The target is an integrase DNA-binding domain-containing protein from Bacillota, possibly a single domain of it: MISKRRDDKCRVLQQGEWQEPSGRYRYKYTDSLGKRKILYSWRLKEADKMPEGKRADLSLREKERKVQSLQMQGITGSNI

The starting binder is an antibody Fv, with each chain numbered sequentially: VH: QVQLVQSGAEVKKPGASVKVSCKASGYSITDGWMSWVRQAPGQGLEWMGVIYHENVADYAQKLQGRVTMTTDTSTSTAYMELRSLRSDDTAVYYCARRDYSMSQVWGQGTTVTVSS VL: DIQMTQSPSSLSASVGDRVTITCRASEDIEEHLSWYQQKPGKAPKLLIYAAAILQTGVPSRFSGSGSGTDFTLTISSLQPEDFATYYCQQLDSDRTFGQGTKLEIK

Here is the predicted structure of the unmutated complex.
């Protein structure tokens, strides 16, 4: 009954990811301080093209990786 | 229950524009995404683009600059306008809708004939 | 953009036959491929999405397989109503269709 959530290209969306009716992707997560955060991008993956008229930006999944990397640096104590 | 009804056939001259409508019933136009696909006589299918809510569109590169896709939420109608028509734009034009359940519905098609 | 090449362009087969139609993408599209059936004078009908997922209401004799660049649509036991043209469509970039495969019943 309940299937995996997919975007308009029938690609599987990971936990926290959603494609808005405008076609824009978002990613909701909780940071290390317990605060809810949202990332946005017009592209899901790095290989996706930007919609016409939209300013170039990282894909959603590139932004997710950057957030995960920064949290690992802060969590692992690279500055501690 | 879910239906897409397209506007009627059109005959146009080269250089003119055509605007095809696609009226949705049985669902909100914001619950999915509308694509436009055309098929020239005796030929295969050609994807033209997709129109999202708030008039965000992604057009086939071949048609970039000649096509505009829009939606009117108040009438549950999507539009595709193709400008600077050429004889090779003669085709049946379809709208098709996909929702979050991956279900898909097609309009009946609109024949556009471009001849001098 | 991504070119999709279907094989064969046409084929004839008998009721009860197993039919295989292939589609090749010019670059890796993972499983982002749909299969459509179209009968003369009618809009296309979605059969399969995500390479292998059968659309609701499509008979189980239809199946899809493949990933990357090579994809196959199979009809396990051909029925008279399967006479149609079949198209693949990639959904990665410009969502291009293959050129179609016309299936005729002998």
């Amino acid at each position: 009954m309940i299937s995996k959530r997919r975007d308009d290209k029938c690609r599987v969306l990971q936990q926290g990811e959603w494609q808005e009716p405008s076609g824009r992707y978002r990613y909701k997560y909780t940071d290390s301080l317990g605060k809810r955060k949202i990332l946005y991008s017009w592209r899901l993956k790095e290989a996706d093209k930007m919609p016409e008229g939209k300013r170039a930006d990282l894909s959603l999944r590139e932004k997710e990786r950057k957030v995960q990397s920064l949290q690992m640096q802060g969590i692992t104590g690279s500055n501690i | 229950q879910v239906q897409l009804v397209q506007s009627g056939a059109e005959v146009k001259k080269p250089g003119a524009s055509v605007k095809v409508s696609c009226k949705a019933s049985g669902y909100s136009i914001t619950d999915g995404w509308m694509s436009w696909v055309r098929q020239a006589p005796g030929q295969g299918l050609e994807w033209m683009g997709v129109i999202y809510h708030e008039n965000v569109a992604d057009y086939a590169q071949k048609l970039q600059g000649r096509v505009t896709m829009t939606t009117d939420t108040s009438t549950s109608t999507a539009y595709m306008e193709l400008r600077s028509l050429r004889s090779d734009d003669t085709a049946v034009y379809y709208c098709a809708r996909r929702d979050y359940s991956m279900s898909q519905v097609w309009g009946q098609g609109t024949t556009v004939t471009v001849s001098s | 953009d991504i070119q999709m090449t279907q094989s064969p362009s046409s084929l004839s087969a008998s009721v009860g036959d197993r039919v295989t139609i292939t589609c090749r993408a010019s670059e890796d599209i993972e499983e982002h491929l749909s299969w459509y059936q179209q009968k003369p004078g009618k809009a296309p009908k979605l059969l399969i999405y995500a390479a292998a997922i059968l659309q609701t209401g499509v008979p189980s004799r239809f199946s899809g397989s493949g990933s990357g660049t090579d994809f196959t649509l199979t009809i396990s036991s051909l029925q008279p109503e399967d006479f149609a043209t079949y198209y693949c469509q990639q959904l990665d970039s410009d969502r291009t269709f293959g050129q179609g495969t016309k299936l005729e019943i002998k």

The site on the target takes in a loop running from R6 to R11, the strand and loop residues W18 to G23, and further loop positions between W42 and K54. Each candidate is compared with the reference, the best design so far. All structures and effects on binding are inferred from computer modelling, and none is measured.

Is heavy-chain W33V likely to improve, impair or maintain binding? It likely impairs it severely. In the reference, this CDR-H1 tryptophan lies against target D7, D8 and Q19, spanning two segments of the site. With valine, the complex cannot be modelled reliably, perhaps because so short a side chain leaves that space unfilled.

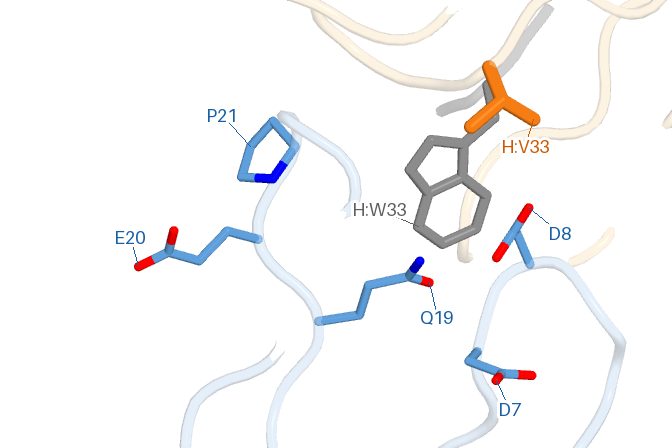
Heavy-chain W33V near target D7, D8 and Q19, with the old side chain gray, the new one orange and target residues blue. In every panel, a dashed line is a polar contact in that particular model; the description keeps to bonds found in a majority of the models.

With heavy-chain Y100I, is predicted binding increased, decreased or unchanged? Greatly decreased. The CDR-H3 tyrosine rests on target W18 and hydrogen-bonds to the backbone of target Q19. Isoleucine has neither a ring nor a hydroxyl, which may explain why no dependable binding arrangement emerges.

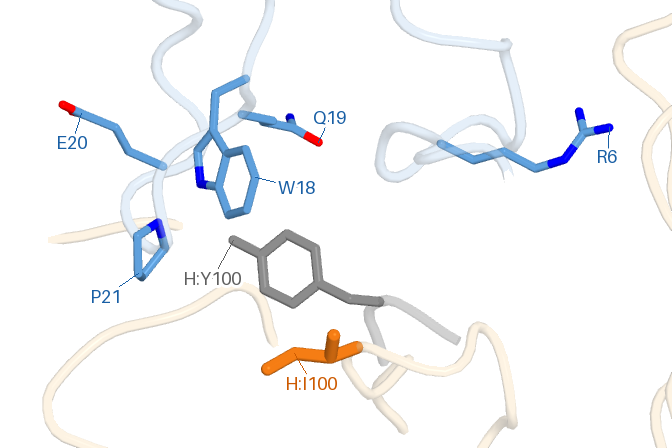
Heavy-chain Y100I near target W18 and Q19.

Would light-chain L91W hurt the binder's grip on the target? Yes, it is predicted to weaken it sharply. The CDR-L3 leucine sits against target K9, whose long hydrocarbon stem can suit a greasy neighbour. Tryptophan leaves the docking uncertain, and is plausibly too bulky here.

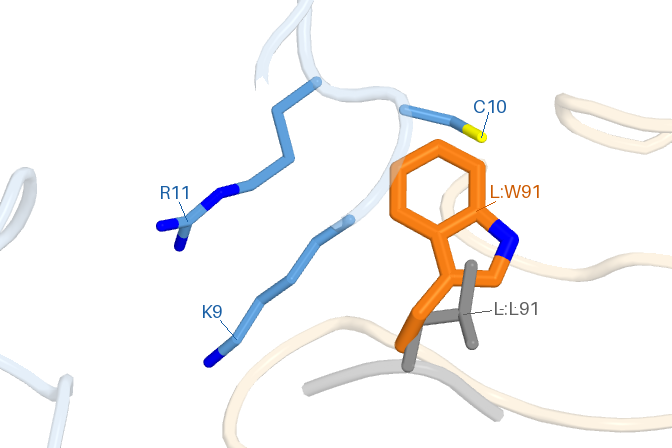
Light-chain L91W, laid onto the earlier design's pose, near target K9, C10 and R11.

Relative to the reference, would heavy-chain R98H be expected to raise or lower binding? Neither; it likely stays about the same. The CDR-H3 arginine touches target C10, while the shorter histidine makes no consistent contact. Elsewhere, heavy-chain Y100 gains a hydrogen bond to the backbone of target E20, and light-chain D94 a salt bridge with target K49. These may offset the loss. The reference keeps its arginine.

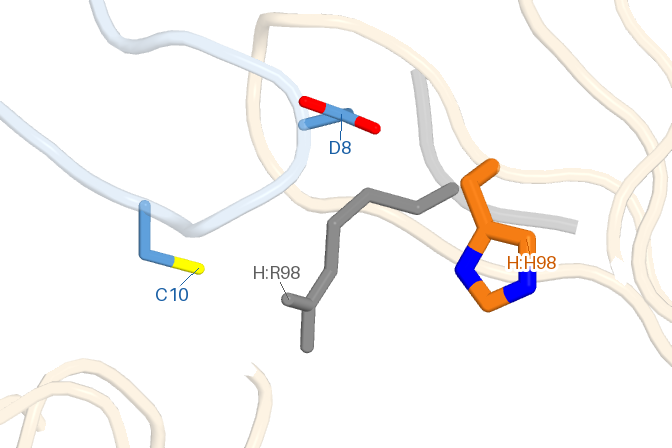
Heavy-chain R98H near target D8 and C10.

How does heavy-chain W33F rate as a modification? Harmful, most likely, though less so than valine. Phenylalanine gives no trustworthy model of the complex to compare with tryptophan's contacts to target D7, D8 and Q19. The milder drop suggests that a single ring makes up for only part of the larger indole.

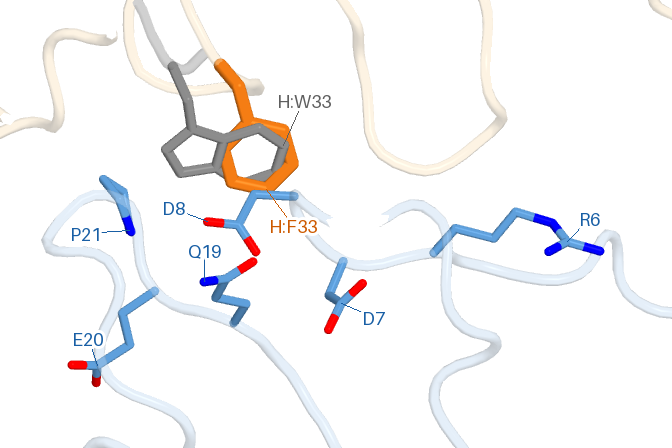
Heavy-chain W33F near target D7, D8 and Q19.

Is heavy-chain H53F likely to be harmful to binding? No, it is likely beneficial. Both residues at this CDR-H2 position lie against target P21 and share a backbone-to-backbone hydrogen bond with it. A nonpolar phenyl ring may suit the proline better than histidine does. Heavy-chain R98 also picks up a contact with target D8. This candidate becomes the reference.

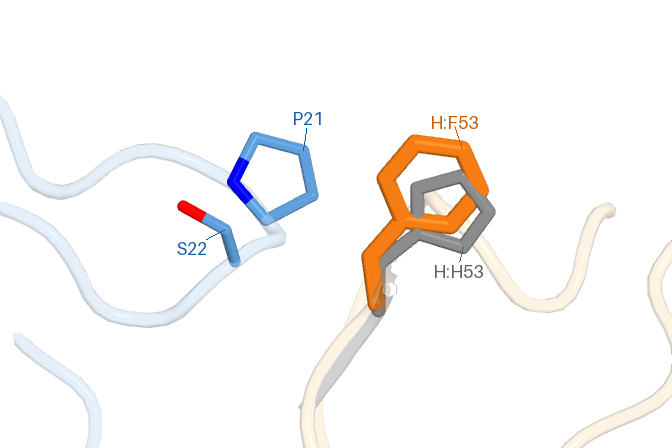
Heavy-chain H53F near target P21 and S22.

Should light-chain I53R improve, impair or maintain binding? It likely impairs it badly. The CDR-L2 isoleucine only grazes target R6, yet with arginine the binder cannot be placed with confidence. So faint a contact does not explain the size of the drop, although repulsion between the two arginines is a possibility.

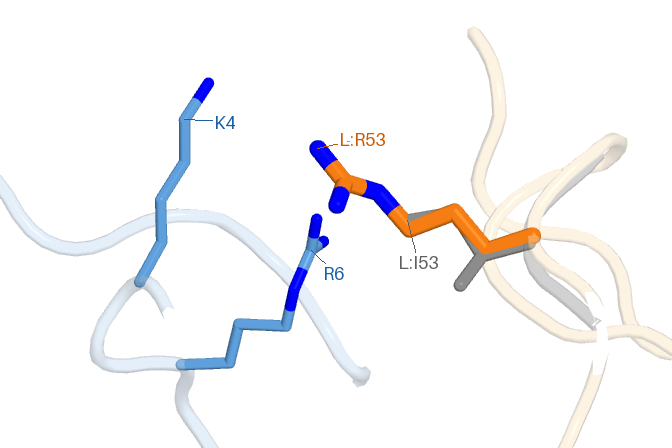
Light-chain I53R, laid onto the earlier design's pose, near target K4 and R6.

Does light-chain D92E leave predicted binding increased, decreased or unchanged? Increased. The CDR-L3 aspartate hydrogen-bonds to target K9 through its own backbone. Glutamate keeps that bond and adds a salt bridge with target K45, presumably because its extra methylene brings the charge within reach.

The heavy chain gains contacts too: V56 touches target K54, Y59 touches target E52, and A57 forms a backbone-to-backbone hydrogen bond with that same glutamate. The swap joins heavy-chain H53F in the reference.

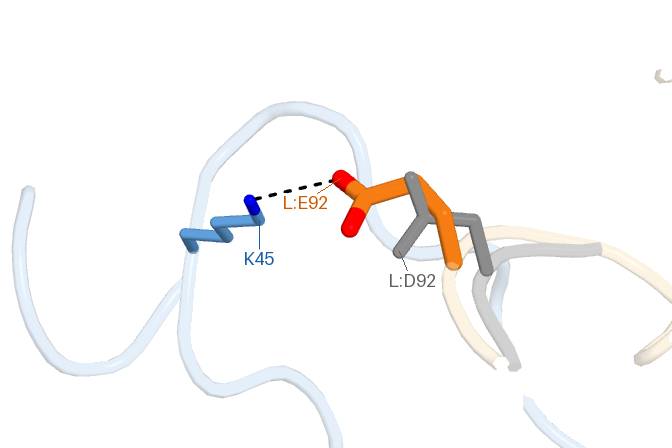
Light-chain D92E near target K45.

Would heavy-chain Y100P loosen the binder's hold? Yes, the predicted weakening is large. Proline cannot reproduce tyrosine's ring contact with target W18 or its reach to the backbone of target Q19, and it may also distort CDR-H3. The model settles on no convincing complex.

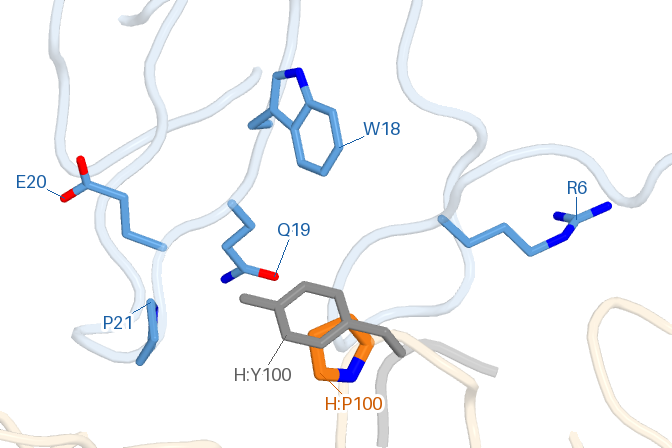
Heavy-chain Y100P near target W18 and Q19.

Against the reference, would heavy-chain W33S be expected to raise or lower binding? Lower it, most likely by a wide margin. Serine offers almost none of the surface that tryptophan presents to target D7, D8 and Q19, and the binder's position becomes uncertain. Together with valine and phenylalanine, it points to a need for a large, flat side chain.

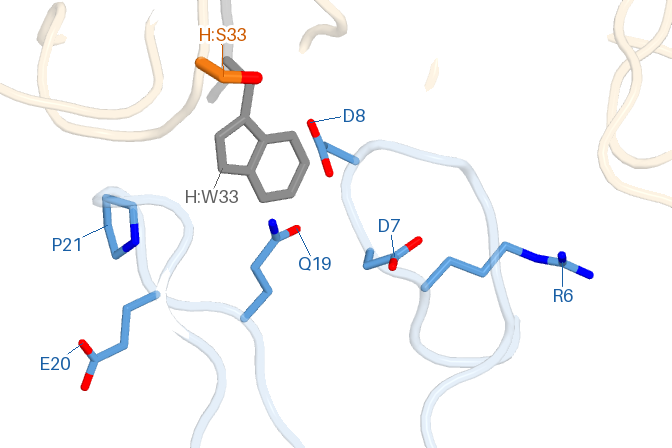
Heavy-chain W33S, laid onto the earlier design's pose, near target D7, D8 and Q19.

How should light-chain E92F be rated? Very harmful, most likely. Glutamate holds target K9 through a backbone hydrogen bond and target K45 through a salt bridge, while phenylalanine yields no reliable docking. Aspartate was tolerated without that bridge, so its loss is probably not the whole cause. A bulky, uncharged ring may simply fit poorly between these lysines.

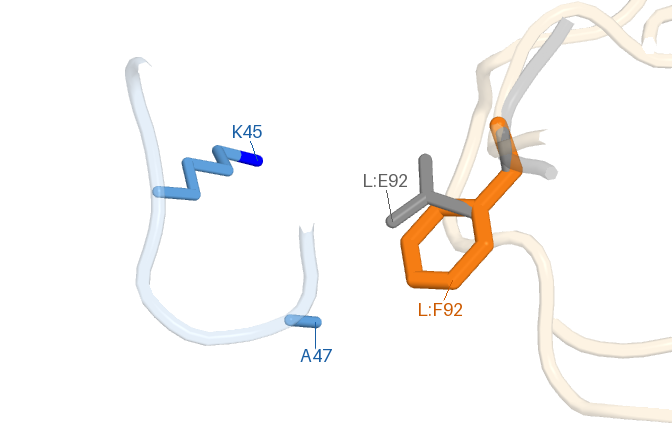
Light-chain E92F near target K45 and A47.

Is heavy-chain D58L likely to harm binding? No, it likely helps. The CDR-H2 aspartate only brushes target K49, whereas leucine nestles against both K49 and P51 of the target. The lysine's stem and the proline ring appear to offer a nonpolar patch, so a nearby positive charge need not call for an acid.

In addition, heavy-chain T30 now touches target P21, and light-chain R95 no longer holds its positive charge close to that of target K9. The swap is carried forward with the previous two.

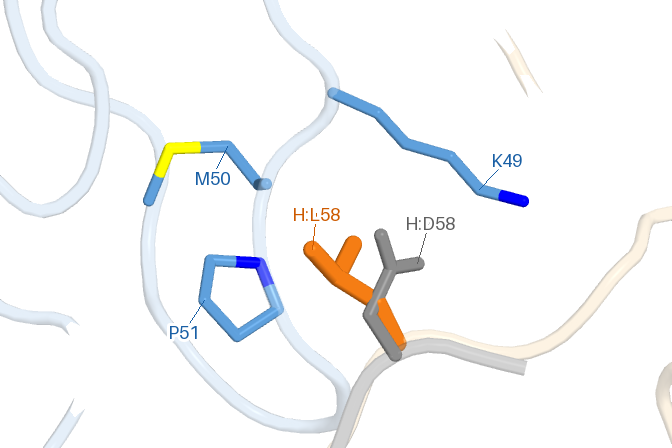
Heavy-chain D58L near target K49, M50 and P51.

Made on this updated reference, does heavy-chain Y100P improve, impair or maintain binding? It likely impairs it, though less drastically than before. Tyrosine's contacts with target W18 and Q19 disappear, and proline makes no lasting ones of its own.

The effects spread: heavy-chain T30 leaves target P21, heavy-chain V56 leaves target K54, and heavy-chain R98 loses a hydrogen bond to the backbone of target D8. Light-chain R95 again approaches the like charge of target K9. The tyrosine seems to help seat the whole binder.

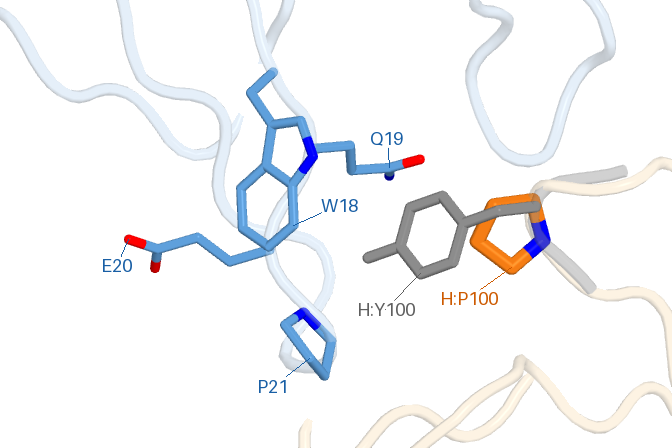
Heavy-chain Y100P near target W18, Q19, E20 and P21.

With heavy-chain Y52L, is binding expected to be increased, decreased or unchanged? Markedly decreased. This CDR-H2 tyrosine hydrogen-bonds to target D8 and lies against target D8, S22 and G23. Leucine produces no credible complex. It removes the ring and the hydroxyl together, so either or both could matter.

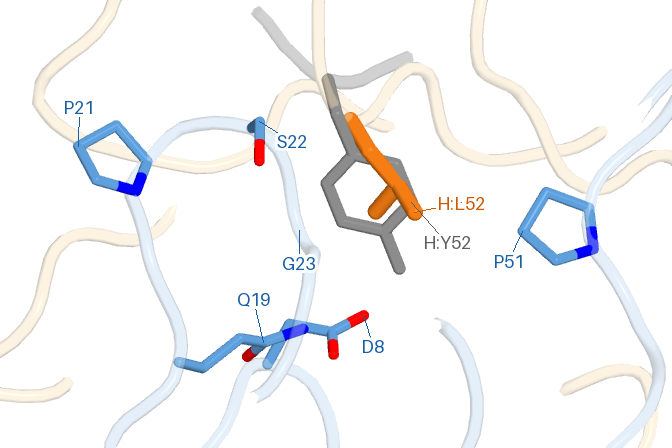
Heavy-chain Y52L near target D8, S22 and G23.

Would heavy-chain Y100F hurt the binder's grip? Yes, it is predicted to weaken it. Phenylalanine touches target Q19, but loses both the hydrogen bond to that residue's backbone and the contact with target W18. Heavy-chain T30, W33 and V56 also part from target P21, Q19 and K54, respectively. Since only the hydroxyl is removed, its hydrogen bond probably helps hold the ring in place.

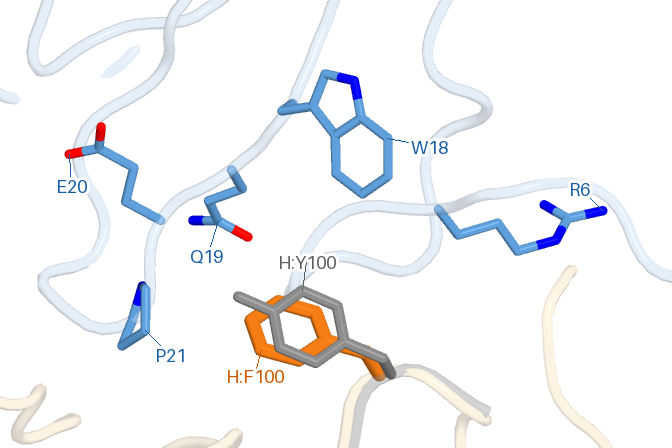
Heavy-chain Y100F near target W18 and Q19.

Compared with the reference, would heavy-chain L58V be expected to raise or lower binding? Neither; it likely changes little. Valine touches target K49 and P51 just as leucine does, suggesting that nonpolar character matters more here than exact length. Leucine stays.

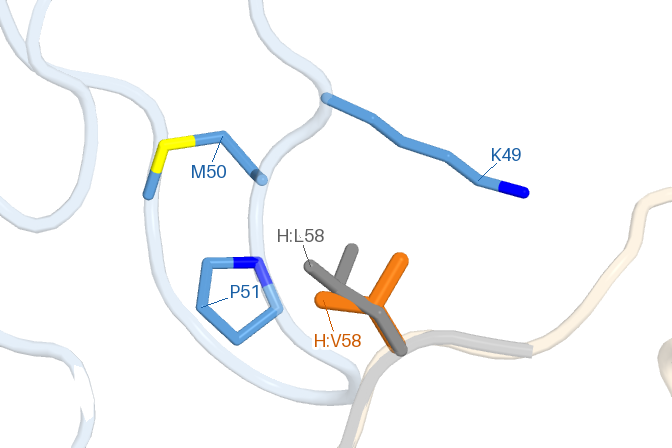
Heavy-chain L58V near target K49, M50 and P51.

The best design overall carries heavy-chain H53F/D58L and light-chain D92E. Its interface is modelled with confidence, and its predicted binding is far better than that of the starting design: VH: QVQLVQSGAEVKKPGASVKVSCKASGYSITDGWMSWVRQAPGQGLEWMGVIYFENVALYAQKLQGRVTMTTDTSTSTAYMELRSLRSDDTAVYYCARRDYSMSQVWGQGTTVTVSS VL: DIQMTQSPSSLSASVGDRVTITCRASEDIEEHLSWYQQKPGKAPKLLIYAAAILQTGVPSRFSGSGSGTDFTLTISSLQPEDFATYYCQQLESDRTFGQGTKLEIK

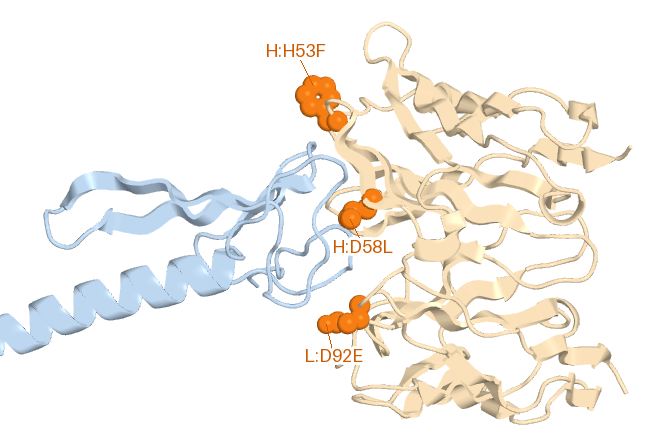
The whole final complex, with the target pale blue, the binder pale orange and the side chains that differ from the start as orange spheres.

For this target, the predictions favor an interface built on three heavy-chain aromatics: W33 across target D7, D8 and Q19; Y52 against target D8, S22 and G23; and Y100 on target W18, with its hydroxyl available to the backbone of target Q19. Every replacement tried at these positions lowers predicted binding, even phenylalanine at 33 and 100.

Around them, the models prefer nonpolar side chains beside the target's prolines: phenylalanine at heavy-chain 53 for P21, and leucine or valine at heavy-chain 58 for K49 and P51. On the light chain, they favor leucine at 91 against target K9 and an acid at 92 long enough to reach target K45. Heavy-chain 98 appears more forgiving, at least of histidine in the starting design. The predictions argue against bulky rings at light-chain 91 and 92, and against arginine at light-chain 53, beside target R6.